# Editing a minibinder against ComE operon protein 1

The surface this binder covers on the bacterial ComE operon protein 1 is mostly helical, with a stretch of loop at one side. It is rich in lysines, mixed with other polar residues and a few small hydrophobic ones. The binder is a helical protein of 67 residues. Every structure and outcome here is computed, and none has been measured.

Target: MKRLKSIITFSFVLMLISSAGFTTETSSKVNINKATIQELTQLPGIGESTAKNIVAYREKVGGFKTIDELKNVKGIGEKKFERIKDLITTEDKPKEKQNP

Starting binder: SNEERFFRRAYRRYARELRRAKRRGDEERMISVFASFIELLRENAPDSPLYELYRRRFRELFIRLED

A model of the two together, with the target as the first chain:
């Protein structure tokens, strides 16, 4: 009984590590096209009012094409944009491409 | 369906609030109502024709009232 568990356990653990899409975790950037108001307020300098402005703008224009469009949103000026631009994206990074 | 009835009732409630905010000149409230309705849709029927239907109708209402 105890002889088998070591081999199976090691193999199972290695399989989980290599086969789990969870090990290909994307960066924690906020997708401004999909983020909820609550997720948007986690960005530095973004309160609930500005988060709602983001959602309303996104809806009116049919989605952000570039992150630069955030500067068109009421409550987001140049300095605020510079602070958050590296924390946001317009696209999901699914577990698509681990390859080079 | 029960789902469509729920969204239809929610749409009417949010549209009433949107028109009230417009009458008061409360642009911030108008934006809040719009964003909240969109989130309600996404939480309940994101992949459904109901999502697209009510999202489009409310967006058209919002744009018309901004005018």
């Amino acid at each position: 009984m105890k002889r088998l568990k070591s081999i199976i356990t090691f193999s199972f653990v290695l399989m989980l590590i290599s086969s789990a899409g969870f090990t290909t975790e994307t960066s924690s950037k906020v997708n401004i096209n999909k983020a909820t108001i609550q997720e948007l307020t986690q960005l530095p300098g973004i309160g609930e009012s500005t988060a709602k402005n983001i959602v309303a703008y996104r809806e009116k224009v049919g989605g952000f094409k570039t992150i630069d469009e955030l500067k068109n949103v009421k409550g987001i000026g140049e300095k605020k944009f510079e602070r958050i631009k590296d924390l946001i994206t317009t696209e999901d990074k699914p577990k698509e491409k681990q390859n080079p | 369906s029960n789902e469509e009835r729920f969204f239809r009732r929610a749409y009417r409630r949010y549209a009433r609030e949107l028109r009230r905010a417009k009458r008061r000149g409360d642009e911030e409230r108008m934006i809040s109502v719009f964003a909240s309705f969109i989130e309600l849709l996404r939480e309940n029927a994101p992949d459904s024709p109901l999502y697209e239907l009510y999202r489009r109708r409310f967006r058209e209402l919002f744009i018309r009232l901004e005018d």

The target's loop contributes N33, K34 and T36, and its helices supply I37, K52, N53, V55, A56, R58, E59 and K60. The binder faces them with its second and third helices. Edits always refer to the binder. Each variant is built on the running best and compared with it, beginning with the starting design.

1. A35→S and E39→S put two serines into the second helix. A35 rests against target K52 and V55, while E39 lies over T36 and I37 and hydrogen-bonds to the I37 backbone. The pair is predicted to be highly damaging, and no reliable binding arrangement emerges. Serine may be too polar for the first site or too short for the second, but the effects cannot be separated.

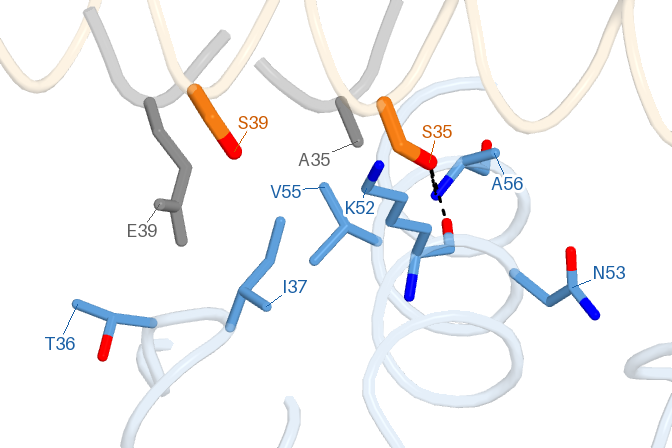
A35→S and E39→S near target T36, I37, K52 and V55, with old side chains in gray, new ones in orange and target residues in blue. Dashes in these pictures mark polar contacts in a single prediction; some don't hold up in repeat predictions, and the text doesn't count them.

2. R42→S comes with R55→K. Binder R42 leans on target K34 and hydrogen-bonds to its backbone, close to the similarly charged R58. Binder R55 lies against target E59 in a salt bridge. This variant is predicted to be severely damaging, leaving the binder's position uncertain. Lysine keeps the charge at 55, but serine has little of arginine's reach, so losing the K34 contact may outweigh any relief from repulsion.

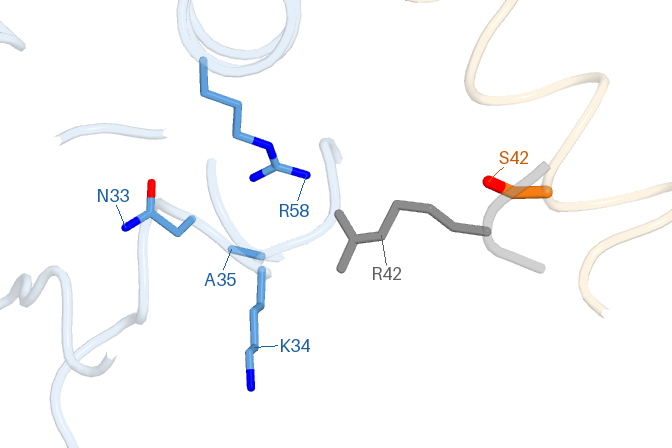
R42→S beside target N33, K34 and R58.

3. E27→A and R59→Q change peripheral residues: E27 grazes target K74, and binder R59 brushes target E59 and K60. Together they are predicted to be very damaging, with no dependable model of the complex. Such light contacts do not explain so large a loss.

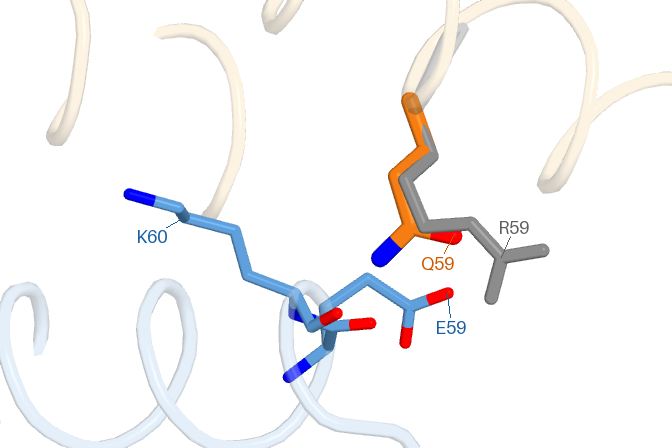
R59→Q near target E59 and K60, with the variant overlaid on the earlier design's pose.

4. I31→V trims a side chain that sits against target N53, and A35→Q enlarges the one facing K52 and V55. The combination is predicted to be strongly damaging, and the binder finds no settled placement. Glutamine may not fit where a single methyl group did, though the smaller valine could also contribute.

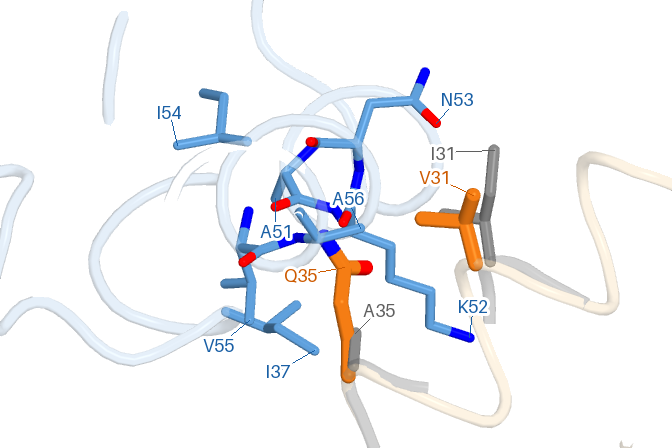
A35→Q and I31→V near target K52, N53 and V55, overlaid on the earlier design's pose.

5. E43→Q removes a negative charge from a residue with no consistent hold on the target. The edit is predicted to be damaging. Q43 makes no lasting contact either, although binder I63 now rests on target K60. The contacts offer no clear reason for the decline.

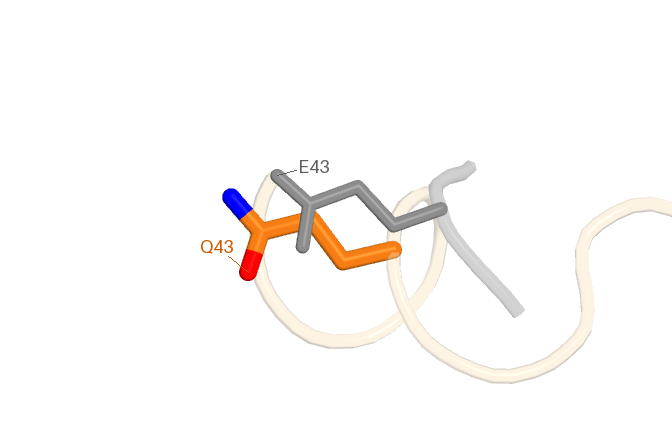
E43→Q, with no target residue close enough to be drawn.

6. R42→I and E66→Y act at opposite ends of the interface, where R42 holds target K34 and E66 forms a salt bridge with target K60. The result is predicted to be highly damaging, and the complex cannot be modelled with confidence. Isoleucine's side chain cannot donate a hydrogen bond and tyrosine lacks the negative charge, so either loss could be responsible.

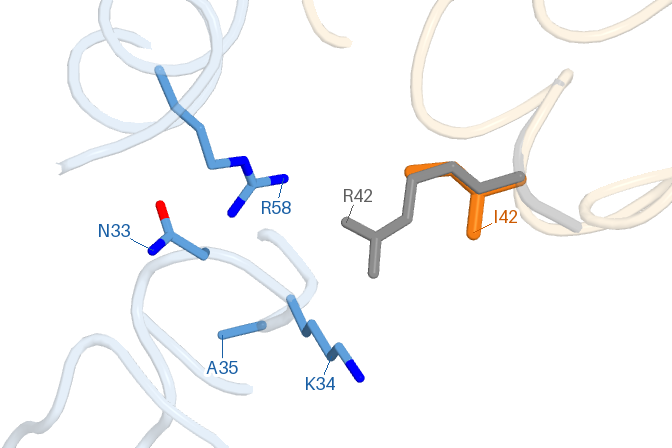
R42→I near target K34 and R58, overlaid on the earlier design's pose.

7. E39→Q neutralizes the residue bonded to the target's I37 backbone, while R55→E reverses the charge that pairs with target E59. These edits are predicted to be severely damaging, yielding no trustworthy pose. An acid at 55 would be expected to repel E59, and an amide at 39 is generally a weaker hydrogen-bond acceptor than a carboxylate.

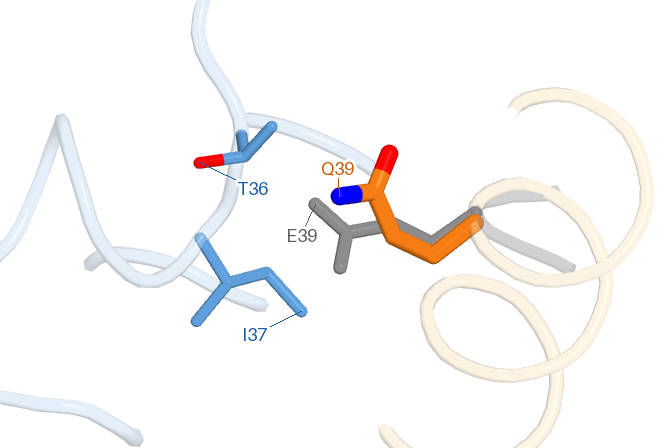
E39→Q near target T36 and I37, overlaid on the earlier design's pose.

8. E28→L replaces a glutamate that hydrogen-bonds to target S49, at the rim of the site. This one edit is predicted to be very damaging, and the binder loses its defined placement. Leucine cannot make that bond, which suggests that polarity or charge matters here. The starting design remains the running best.

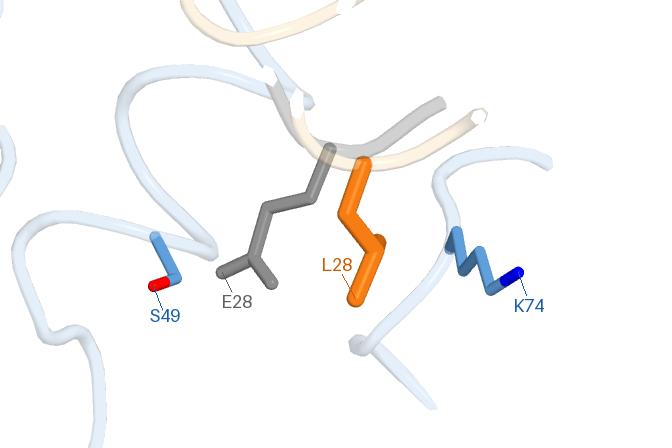
E28→L with target S49 and K74.

9. E39→D shortens the acid lying over target T36 and I37, and P46→D changes a loop residue with no regular target contact. The pair is predicted to be advantageous and becomes the running best. D39 keeps the same partners, including the I37 backbone hydrogen bond, while D46 stays clear of the interface. A shorter acid may make that bond with less flexibility to lose, or the loop edit may help indirectly. Neither can be credited alone.

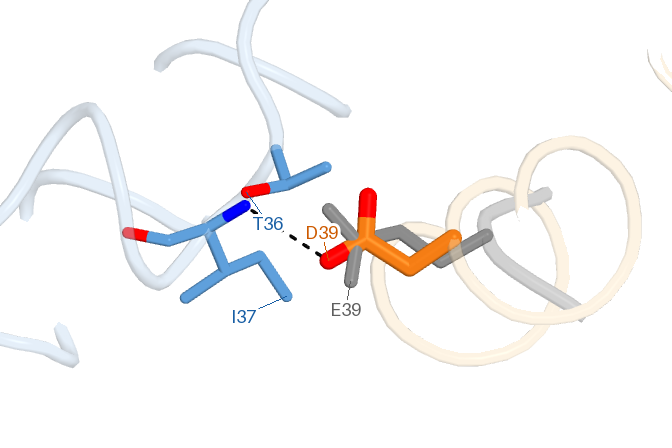
E39→D beside target T36 and I37.

10. A35→M and I38→Y add bulk to the middle of the interface. In the running best, A35 meets target K52 and V55, and I38 meets V55 and E59. The variant is predicted to be strongly damaging, with no convincing docked arrangement. Crowding around V55 could keep the helix from lying close to the target.

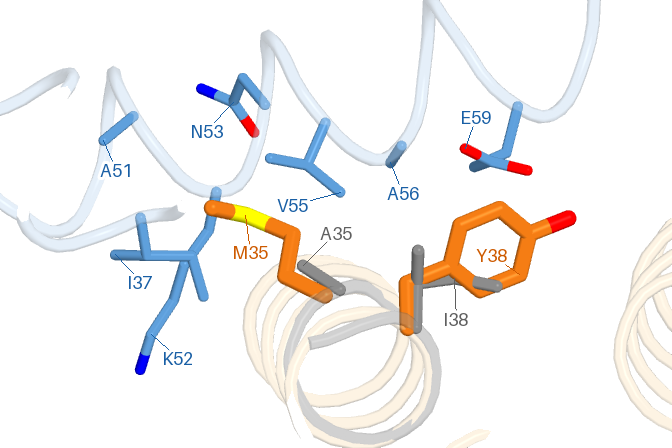
A35→M and I38→Y near target K52, V55 and E59, overlaid on the earlier design's pose.

11. D39→S changes the residue bonded to the target's I37 backbone, and R59→E changes one that now hydrogen-bonds to the backbone of target E59 and K60. In combination they are predicted to be highly damaging, and the binding mode becomes unclear. Both backbone contacts are probably at risk: serine lacks the carboxylate, and glutamate cannot donate hydrogen bonds as arginine does.

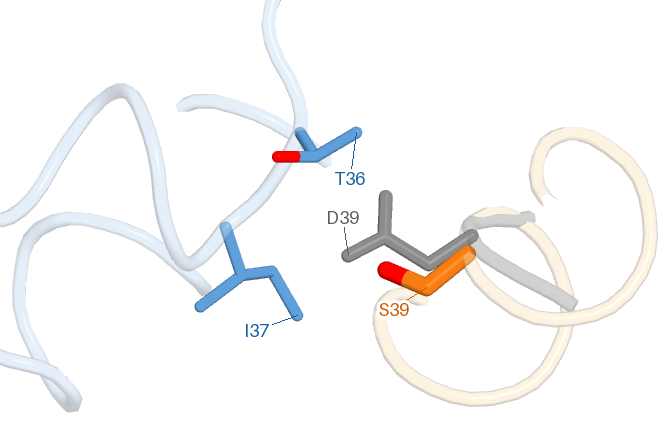
D39→S near target T36 and I37, overlaid on the earlier design's pose.

12. E66→D shortens the partner of target K60 by one carbon while keeping its charge. The edit is predicted to be severely damaging, and no firm pose remains. Aspartate may fall short of the lysine, or its weaker preference for helices may loosen the binder's end. Charge alone appears insufficient.

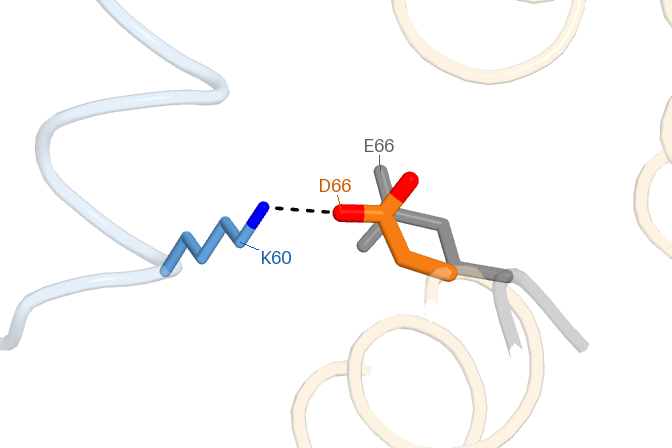
E66→D with target K60.

13. R55→T puts a short, neutral side chain in place of the arginine paired with target E59. By itself, this is predicted to be very damaging, leaving the binder without a reliable position. Threonine has neither the length nor the charge for that salt bridge, which points to the pairing as an important anchor.

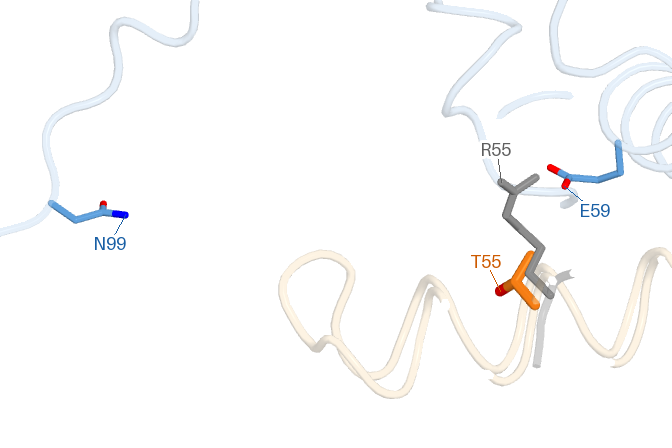
R55→T with target E59 and N99.

14. A35→Q returns, this time with R55→L. The alanine sits against target K52 and V55, and the arginine pairs with E59. The edits are predicted to be strongly damaging, and the modelled placement is unreliable. Leucine cannot form the salt bridge, which might be enough to explain the loss, so the cost of glutamine remains uncertain.

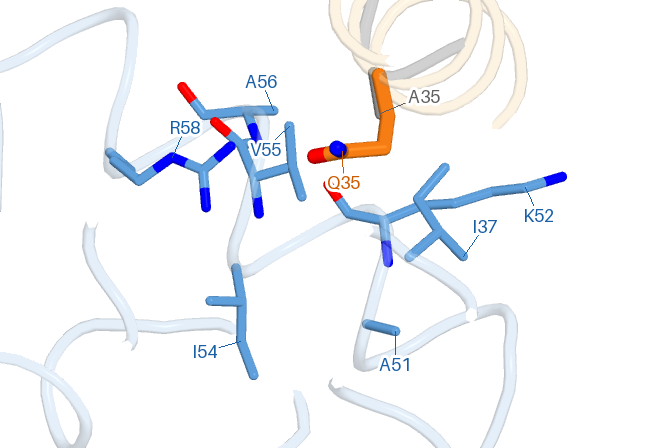
A35→Q near target K52, V55 and A56, overlaid on the earlier design's pose.

15. I38→M exchanges a branched side chain, in contact with target V55 and E59, for an unbranched one of similar size. The change is predicted to be advantageous and is carried into the running best. M38 rests on E59 but no longer on V55, and binder F34 picks up contact with target K60. Methionine's flexibility may let the neighboring side chains settle more comfortably.

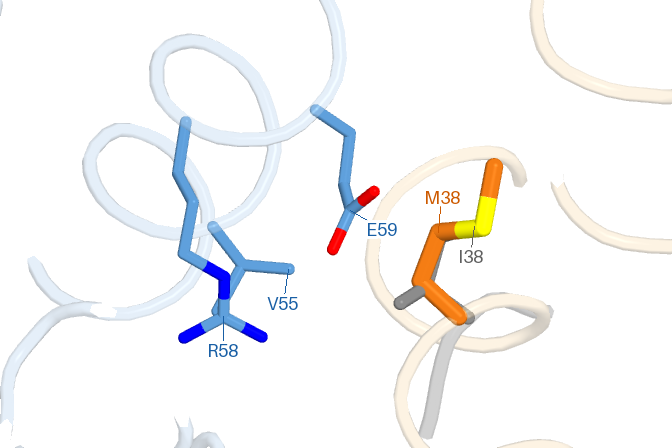
I38→M among target V55, R58 and E59.

16. A35→L enlarges the residue facing target K52 and V55, while E66→G removes the side chain paired with K60. This variant is predicted to be highly damaging, with no credible pose. Leucine may crowd the interface, but glycine also gives up the salt bridge and tends to destabilize helices.

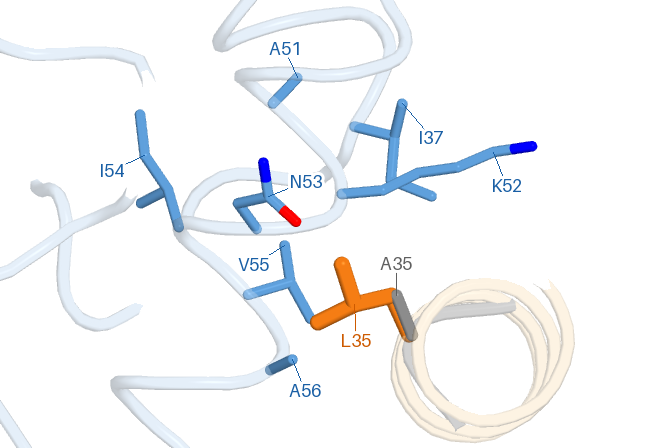
A35→L near target K52, V55 and A56, overlaid on the earlier design's pose.

17. I31→T is combined with E43→Q. By now I31 only skims target K52, N53 and A56, and E43 just reaches T36. The pair is predicted to be advantageous, and both edits join the running best. T31 settles against N53, while Q43 remains at the fringe of T36. A small polar residue may suit the asparagine better than isoleucine does. E43→Q alone was unfavorable earlier, which hints that threonine drives the gain, but the background has since changed.

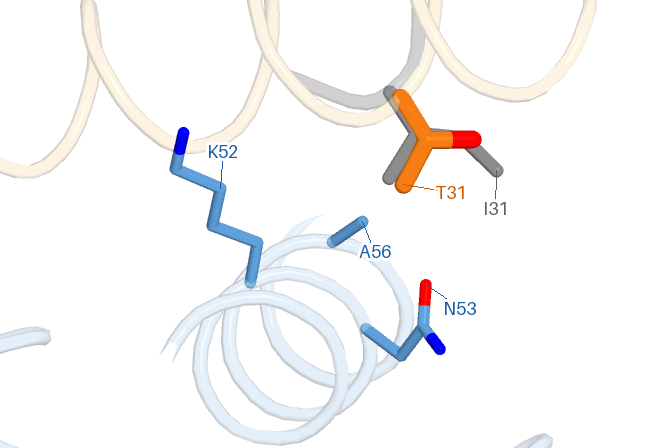
I31→T near target K52, N53 and A56.

18. R42→F and R55→K replace the arginines that hold the target's K34 backbone and E59 side chain. Together they are predicted to be severely damaging. K55 still forms the salt bridge with E59, but F42 has no persistent target contact. Losing the hold on K34 is the likelier cause, although lysine may also be a poorer partner than arginine.

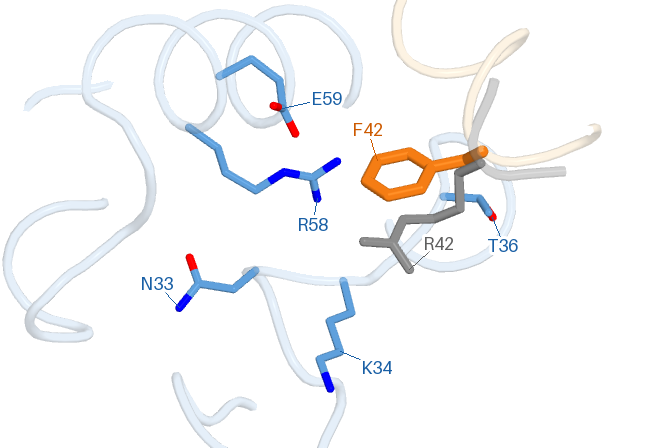
R42→F near target K34, T36 and R58.

The best design overall is variant 17, which carries I31→T, I38→M, E39→D, E43→Q and P46→D. It is predicted to be highly advantageous relative to the start, and its interface is modelled with confidence.

Final binder: SNEERFFRRAYRRYARELRRAKRRGDEERMTSVFASFMDLLRQNADDSPLYELYRRRFRELFIRLED

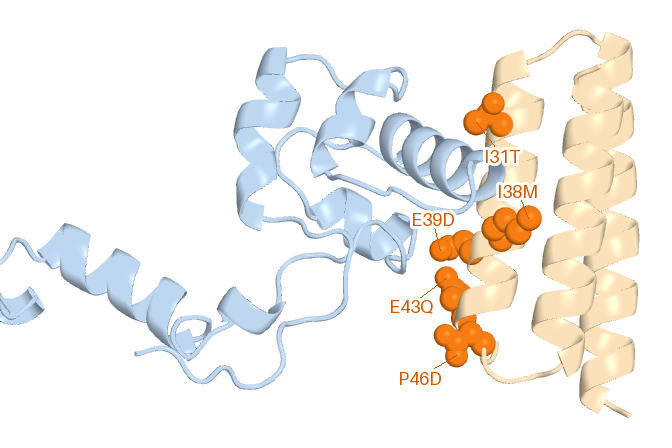
The whole final complex, with the target in pale blue, the binder in pale orange and side chains that differ from the start as orange spheres.

The predictions favor a binder that combines a snug center with well-placed polar contacts. In the center, they favor alanine at binder position 35 against target K52 and V55, flexible methionine at 38 against E59, and threonine at 31 beside N53. Every replacement of A35 fares badly, though always alongside another edit. Binder F34, lying across target A56, E59 and K60, and binder S32, hydrogen-bonded to K52, complete this region but were never varied.

At the target's loop end, the predictions favor an acid at binder position 39 for the I37 backbone, aspartate in the best design, and arginine at 42 for the K34 backbone, despite the nearby target R58. On the binder's third helix, they favor R55 paired with target E59, R59 reaching the backbone of E59 and K60, and a full-length glutamate at 66 for K60, on which the untested F62 also rests.

The clearest changes to avoid are those predicted to be damaging on their own: leucine for binder E28, threonine for R55 and aspartate for E66. Paired edits also argue against extra bulk at 35 and against giving up the backbone hydrogen bonds at 39, 42 and 59. For this target, the predictions favor matching a side chain's reach as carefully as its charge.